Student: The target is a bacterial flavodoxin, with this sequence: MKIAVISYSLTGNNEVLAKGVAGALPAEHIRLTEDKRRTNATIFGDVVLGRTPKVRPGPESMAPYDLVIFVGPVWMGTAAFPFRAYFRRLKKEAKRYAYISLSGGSLGSNTKLSANLKKQTGRAPEAVVDLHIADLLPQDPKPTTKDIGAYRVSEETARRLTGTVVGKLREKVLKEA

The starting minibinder is: MSELEEQAREILNNLDEFAAAMPELLEFMPPDEFKENLSEAVEEALEDGDEDFFRRMRRWRRR

Here is the predicted structure of the unmutated complex.
């Protein structure tokens, strides 16, 4: 079985997690990029208007793989919009997939993420792992939005999160028991 | 005033109406934050000459 980890990252946290997960499975790591830098305004505009950003590589890069594991942020309760071209391709050419996110978590769990993914791809993800930066910071006092935005995952924390993610993937997706 | 500048001004003068029309998104942010983000998105789209942004906003408004 050929596995790809397809990542998109704003601050680098999801990139570090994606690299760790790809190395541990193992899987090929495909990093998505855009021509223009993201701002809060461009994120908001794309989400409100339902736009599909252009990304490199394009969704044809999924062709060799049986299982695709997306790793990226959550934008306003849904998967990051740079993945939309890939999700649209999955609706036409069914592949197994999962979604992994290290998101801010300031508004709590992303409870609509799985349903939104099903709507976009035509089938439920085999797993959703919704990790929150807010949960990685000291809780007394509670972290602010500024603390969450400044967070950069350490090597030690990345290894721990990778272990958690890979364990869940092996249980729920790879069925290695 | 260009066509895009006129369209941008119209959106910026009607932020309350847009916030009220998108209740699903207000689940994720308060109305004041919604309006601030929309204002910034409009200004950035105008600066970039993003005609697609304004075309989509017009279609959305007609609903």
């Amino acid at each position: 079985m050929k596995i790809a980890v397809i990542s998109y990252s704003l601050t680098g946290n999801n990139e570090v997690l994606a690299k760790g997960v790809a190395g541990a499975l193992p899987a090929e790591h495909i990093r998505l990029t855009e021509d223009k830098r993201r701002t809060n305004a461009t994120i908001f505009g794309d989400v409100v208007l339902g736009r599909t950003p252009k990304v490199r590589p394009g969704p044809e890069s999924m062709a060799p793989y049986d299982l695709v594991i997306f790793v990226g942020p959550v934008w306003m309760g849904t998967a990051a919009f740079p993945f939309r071209a890939y999700f649209r391709r999955l609706k036409k050419e069914a592949k197994r997939y999962a979604y992994i996110s290290l998101s801010g978590g300031s508004l709590g769990s992303n409870t609509k993420l799985s349903a939104n993914l099903k709507k976009q791809t035509g089938r439920a993800p085999e797993a959703v792992v919704d990790l929150h930066i807010a949960d990685l910071l000291p809780q007394d006092p509670k972290p602010t939005t500024k603390d969450i935005g400044a967070y950069r995952v350490s090597e030690e924390t990345a290894r721990r999160l990778t272990g958690t993610v890979v364990g869940k993937l092996r249980e729920k997706v790879l069925k290695e028991a | 005033m260009s066509e895009l500048e006129e369209q941008a001004r119209e959106i910026l003068n009607n932020l309350d109406e847009f916030a009220a029309a998108m209740p699903e998104l207000l689940e994720f942010m308060p109305p004041d934050e919604f309006k601030e983000n929309l204002s910034e998105a409009v200004e950035e789209a105008l600066e970039d000459g993003d005609e697609d942004f304004f075309r989509r906003m017009r279609r959305w408004r007609r609903r």

Tutor: Every structure and every effect on binding discussed here is computed, not measured.

Student: What does N to S at position 37 of the binder do?

Tutor: It scores below the starting design, which remains the current lead. Serine shortens a polar side chain in helix 3, but neither version has a reliable placement on the target, so no contacts explain the difference.

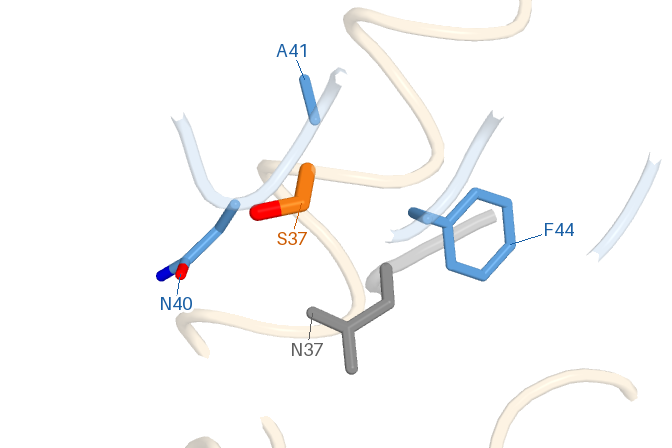
N to S at position 37 near target N40, A41 and F44, with the old side chain gray, the new one orange and the target's residues blue. The close-ups each come from a single predicted structure, whose polar contacts are dashed; a bond that most other predictions lack is treated as absent in the text.

Student: And D to Y at position 52?

Tutor: Predicted affinity decreases, so D52 stays. An aromatic ring replaces a negative charge in helix 4, but the binding mode is still uncertain and the cause is unclear.

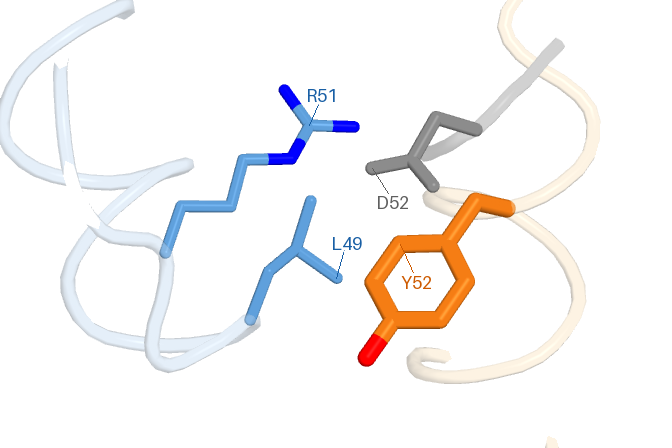
D to Y at position 52, with target L49 and R51.

Student: What about M to R at position 22?

Tutor: This is a better predicted binder and becomes the current lead. The complex now has a well-defined arrangement, in which R22, on a binder loop, hydrogen bonds to the backbone of target V48. Arginine has a long reach and donor groups that methionine's side chain lacks, which plausibly helps fix the binder in place.

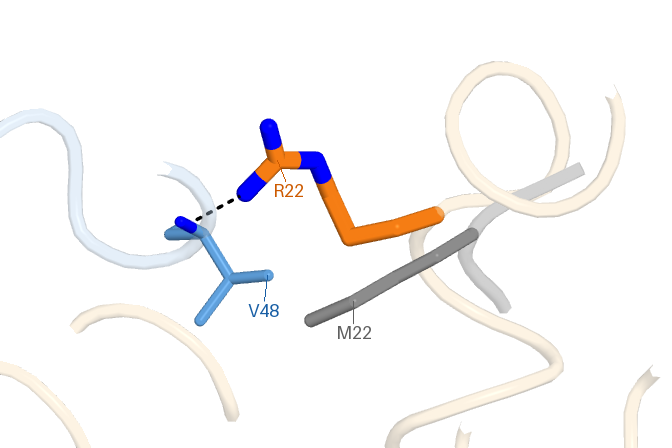
M to R at position 22, with target V48.

Student: Suppose we combine E to F at position 27, F to D at position 28 and N to D at position 37.

Tutor: That gives a large predicted loss, and the placement becomes uncertain again. In the current lead's helix 2, E27 forms a salt bridge with target K112, and F28 rests against target M76 and G77. N37 lies against target F44. Removing the charge pair and putting acids beside nonpolar groups could both hurt, though the effects cannot be separated.

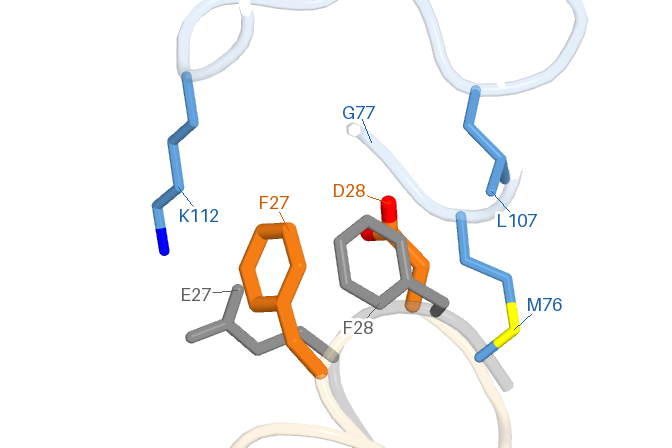
F to D at position 28 and E to F at position 27, overlaid on the earlier design's pose, with target M76, G77, L107 and K112.

Student: How about S to T at position 2, L to I at position 25 and E to A at position 40?

Tutor: Predicted affinity increases, and all three mutations join R22 in the current lead. The contacts hardly change, so they don't say why. Loop position 2 has no lasting contact with the target, position 25 in helix 2 sits against target V48 and M76 either way, and position 40 in helix 3 only grazes target A41. No single mutation can take the credit.

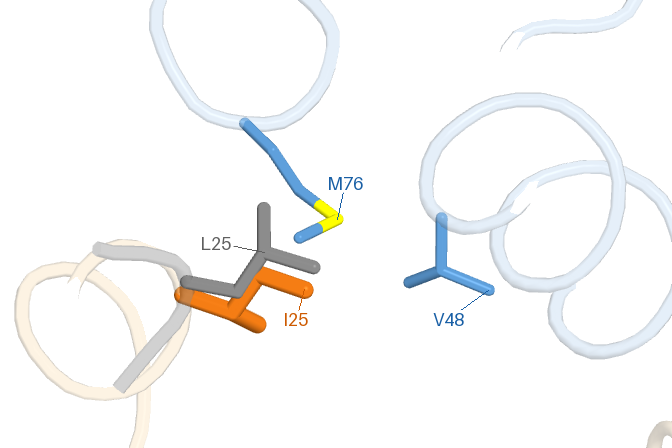
L to I at position 25, with target V48 and M76.

Student: What happens with F to W at position 34?

Tutor: The design scores far below the current lead. F34, in helix 3, presses against target F44, whereas the tryptophan version finds no dependable position. Both side chains are aromatic, so the likely problem is that the larger ring system does not fit.

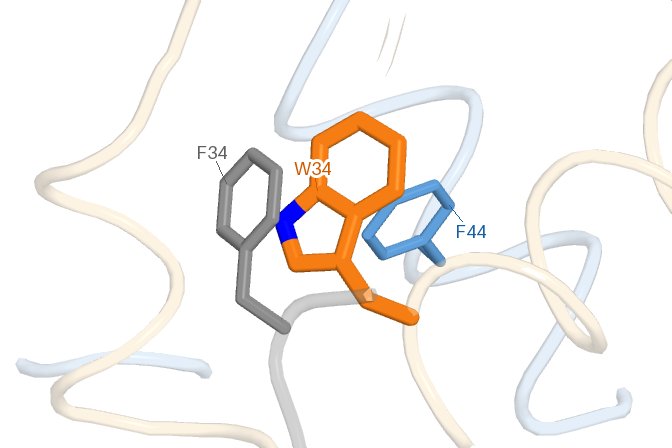
F to W at position 34, with target F44.

Student: And T to D at position 2, with N to V at position 37 and A to V at position 41?

Tutor: It is a much poorer predicted binder, with no clear binding mode. In the current lead, N37 meets target F44, and the binder's A41 just brushes target A41, F44 and G45. Valine branches close to the backbone and suits helices less well than alanine, so these valines may crowd the surface or unsettle helix 3. The new charge at position 2 could also contribute.

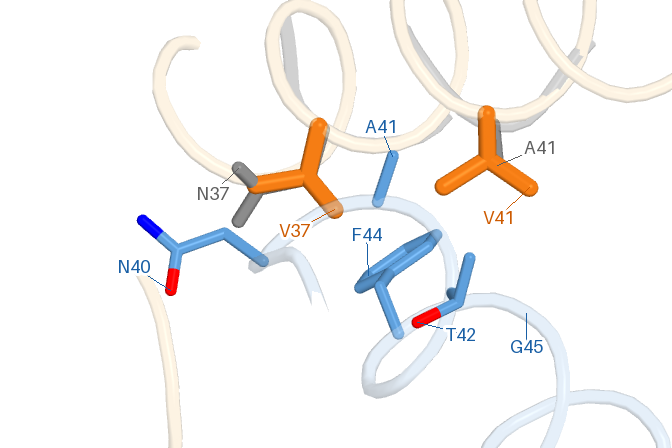
A to V at position 41 and N to V at position 37, overlaid on the earlier design's pose, with target A41, F44 and G45 among the residues drawn.

Student: What if A to V at position 41 comes with D to E at position 52 and M to F at position 57?

Tutor: That is a predicted loss. V41 makes only glancing contacts, now including target R51, and F57 in helix 4 lies against target L49 as methionine does. The salt bridge from D52 to target R51 disappears: glutamate keeps the charge, but its extra length may misplace it. Elsewhere, binder W60 gains a hydrogen bond to the backbone of target V48, while R22 loses its own, I25 loses its packing there, and E44 loses a hydrogen bond to target T39.

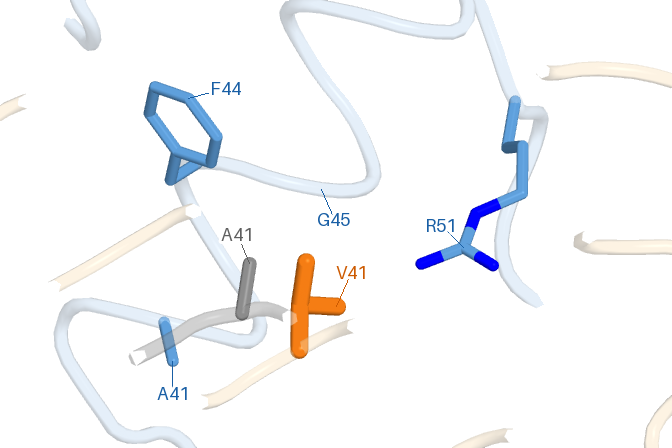
A to V at position 41, with target A41, F44, G45 and R51.

Student: How does F to L at position 53 fare?

Tutor: Predicted affinity decreases sharply. F53, in helix 4, lies against target L49 and R51, and with leucine the binder has no settled placement. A broad, flat ring can cover both a leucine and an arginine side chain, which a smaller, branched group probably cannot.

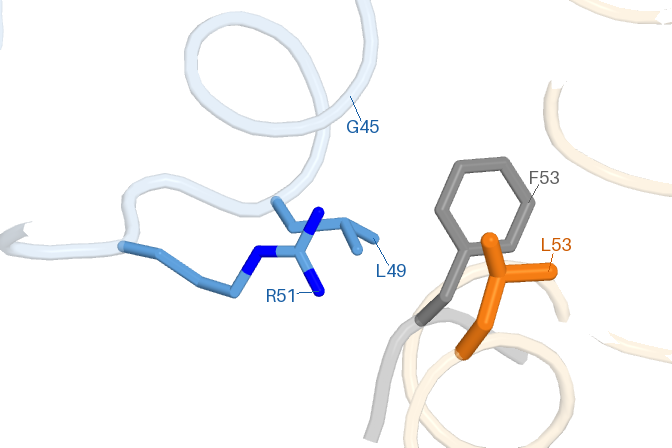
F to L at position 53, with target G45, L49 and R51.

Student: What does M to F at position 57 do by itself?

Tutor: It scores about level with the current lead, which keeps M57. Either hydrophobic side chain contacts target L49. Binder A41 settles closer to target A41, while the hydrogen bonds from R22 to target V48 and from E44 to target T39 go. This suggests that the earlier loss involving F57 owes more to the mutations at 41 or 52, or to the combination.

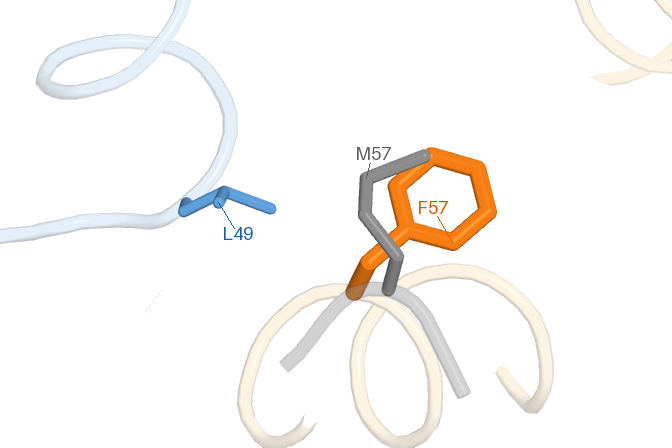
M to F at position 57, with target L49.

Student: Consider A to F at position 40, D to E at position 48 and D to R at position 50.

Tutor: Together they bring a large predicted loss and an ill-defined complex. In the current lead, A40 and D48 in helix 3 only skim target A41 and K36, respectively, but the loop residue D50 forms a salt bridge with target R51. Arginine there would replace attraction with repulsion. That is a plausible cause, although the other mutations may share the blame.

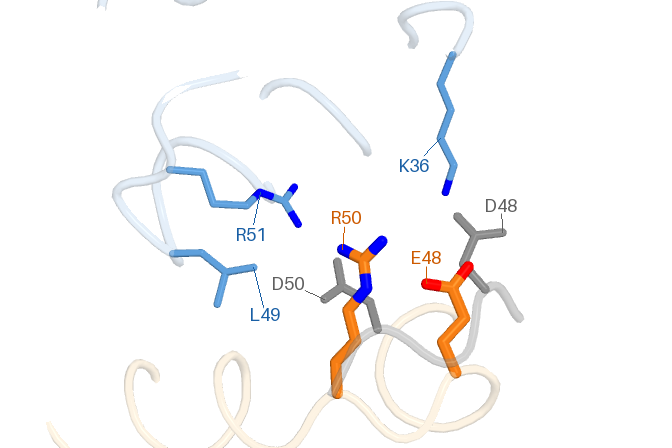
D to R at position 50 and D to E at position 48, with target K36, L49 and R51.

Student: And E to R at position 27, N to D at position 37 and A to E at position 41?

Tutor: This design scores far below the current lead and cannot be placed with confidence. R27 puts a positive charge where E27 pairs with target K112, and the new acids fall at positions facing target F44. Both repulsion and the cost of burying charge could be at work.

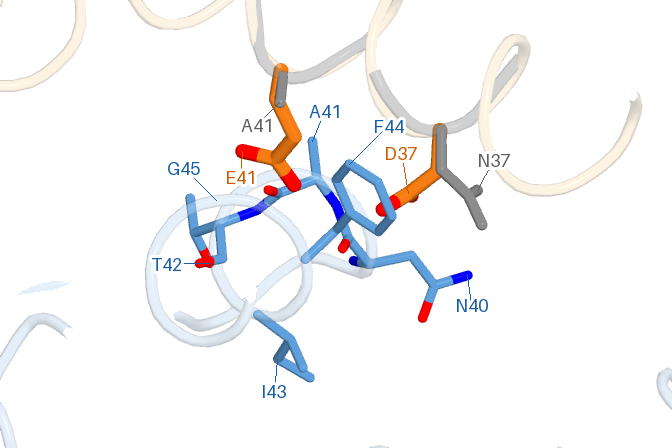
A to E at position 41 and N to D at position 37, overlaid on the earlier design's pose, with target N40 through G45.

Student: What about F to M at position 53?

Tutor: It makes a much poorer predicted binder. Methionine still reaches target L49 but gives up the contact with target R51. Taken with the leucine result, this suggests that hydrophobicity alone is not enough here and that the ring's shape matters.

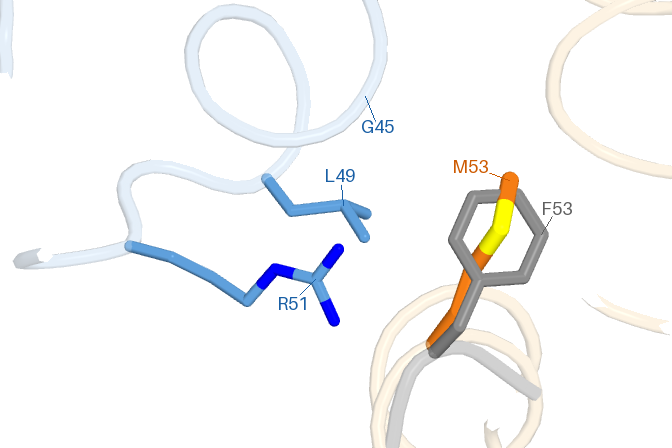
F to M at position 53, with target G45, L49 and R51.

Student: What follows from R to L at position 56?

Tutor: A steep decrease in predicted affinity. From helix 4, R56 hydrogen bonds to the backbone of target L49 and lies along target L49 and R51. The leucine version has no reliable binding mode, perhaps because it lacks arginine's reach and polar tip.

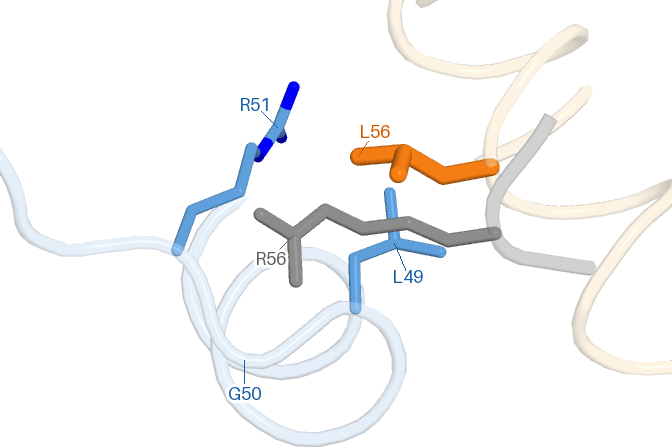
R to L at position 56, with target L49, G50 and R51.

Student: And W to L at position 60?

Tutor: That is a large predicted gain, and L60 enters the current lead. W60, in helix 4, sits against target V48 and L49, which leucine touches only lightly. However, R22 gains a hydrogen bond to the backbone of target V47 and packing against target V48, and I25 now reaches target V47. Removing the bulky ring may let these residues seat more closely. R56 loses its hydrogen bond to target L49, so that bond seems dispensable here.

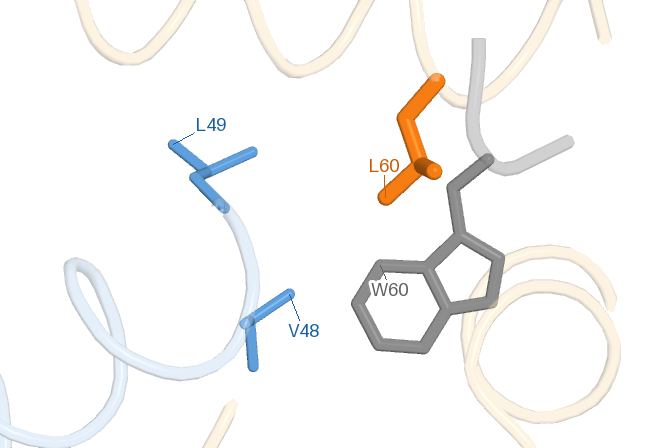
W to L at position 60, with target V48 and L49.

Student: How does D to A at position 52 turn out?

Tutor: It scores far below the current lead, and its placement is uncertain. Alanine cannot make D52's salt bridge with target R51. The designs carrying tyrosine or glutamate here also score lower, which is consistent with a preference for a short acidic side chain.

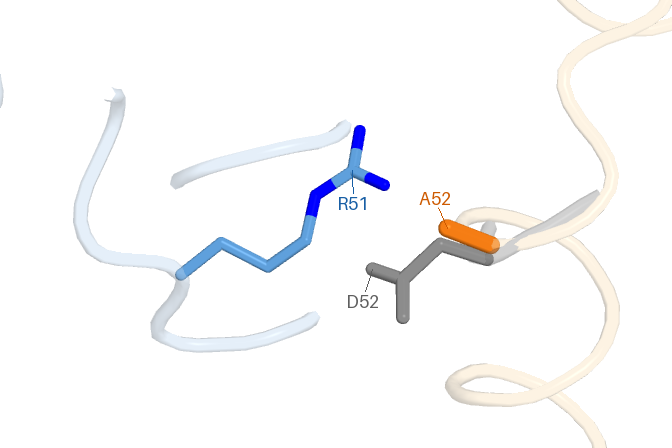
D to A at position 52, overlaid on the earlier design's pose, with target R51.

Student: Which design is best overall?

Tutor: The one carrying S to T at position 2, M to R at position 22, L to I at position 25, E to A at position 40 and W to L at position 60. It scores far above the start, and its interface is predicted with confidence. Its sequence is: MTELEEQAREILNNLDEFAAARPEILEFMPPDEFKENLSAAVEEALEDGDEDFFRRMRRLRRR

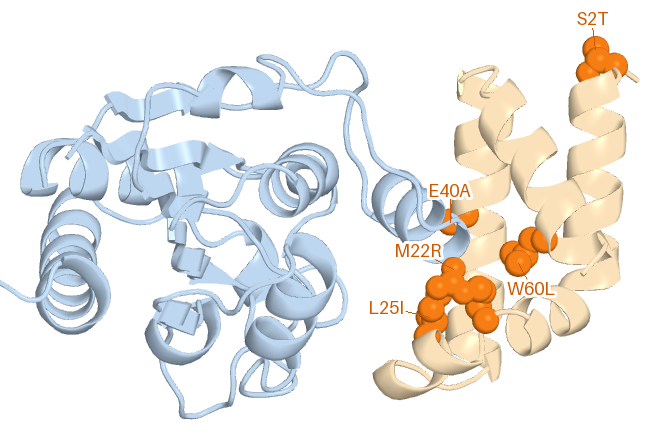
The whole final complex, with the target pale blue, the binder pale orange and the side chains that differ from the start as orange spheres.

Student: So what does this target want from a binder?

Tutor: The predictions favor a closely fitted, largely hydrophobic cover over target F44, V47, V48 and L49. Binder I25, M29, F34, N37 and L38 gather around target F44, while F53, R56 and M57 meet target L49, and F28 covers target M76 and G77. Phenylalanine is preferred at 34 and 53, and arginine at 56, whereas 57 accepts methionine or phenylalanine.

Around that patch, they favor arginine at 22 to bond with the backbone of target V47 and V48, and acids facing the target's positive charges: E27 for K112, and D50 and D52 for R51. The evidence for positions 27, 28, 37 and 50 is less direct, coming mainly from combined mutations.

They disfavor tryptophan at 34 or 60, where phenylalanine and leucine respectively score far higher, and losing the ring at 53. They also weigh against removing or reversing the salt-bridging charges and, more tentatively, against acids or valines at 37 and 41, facing target F44.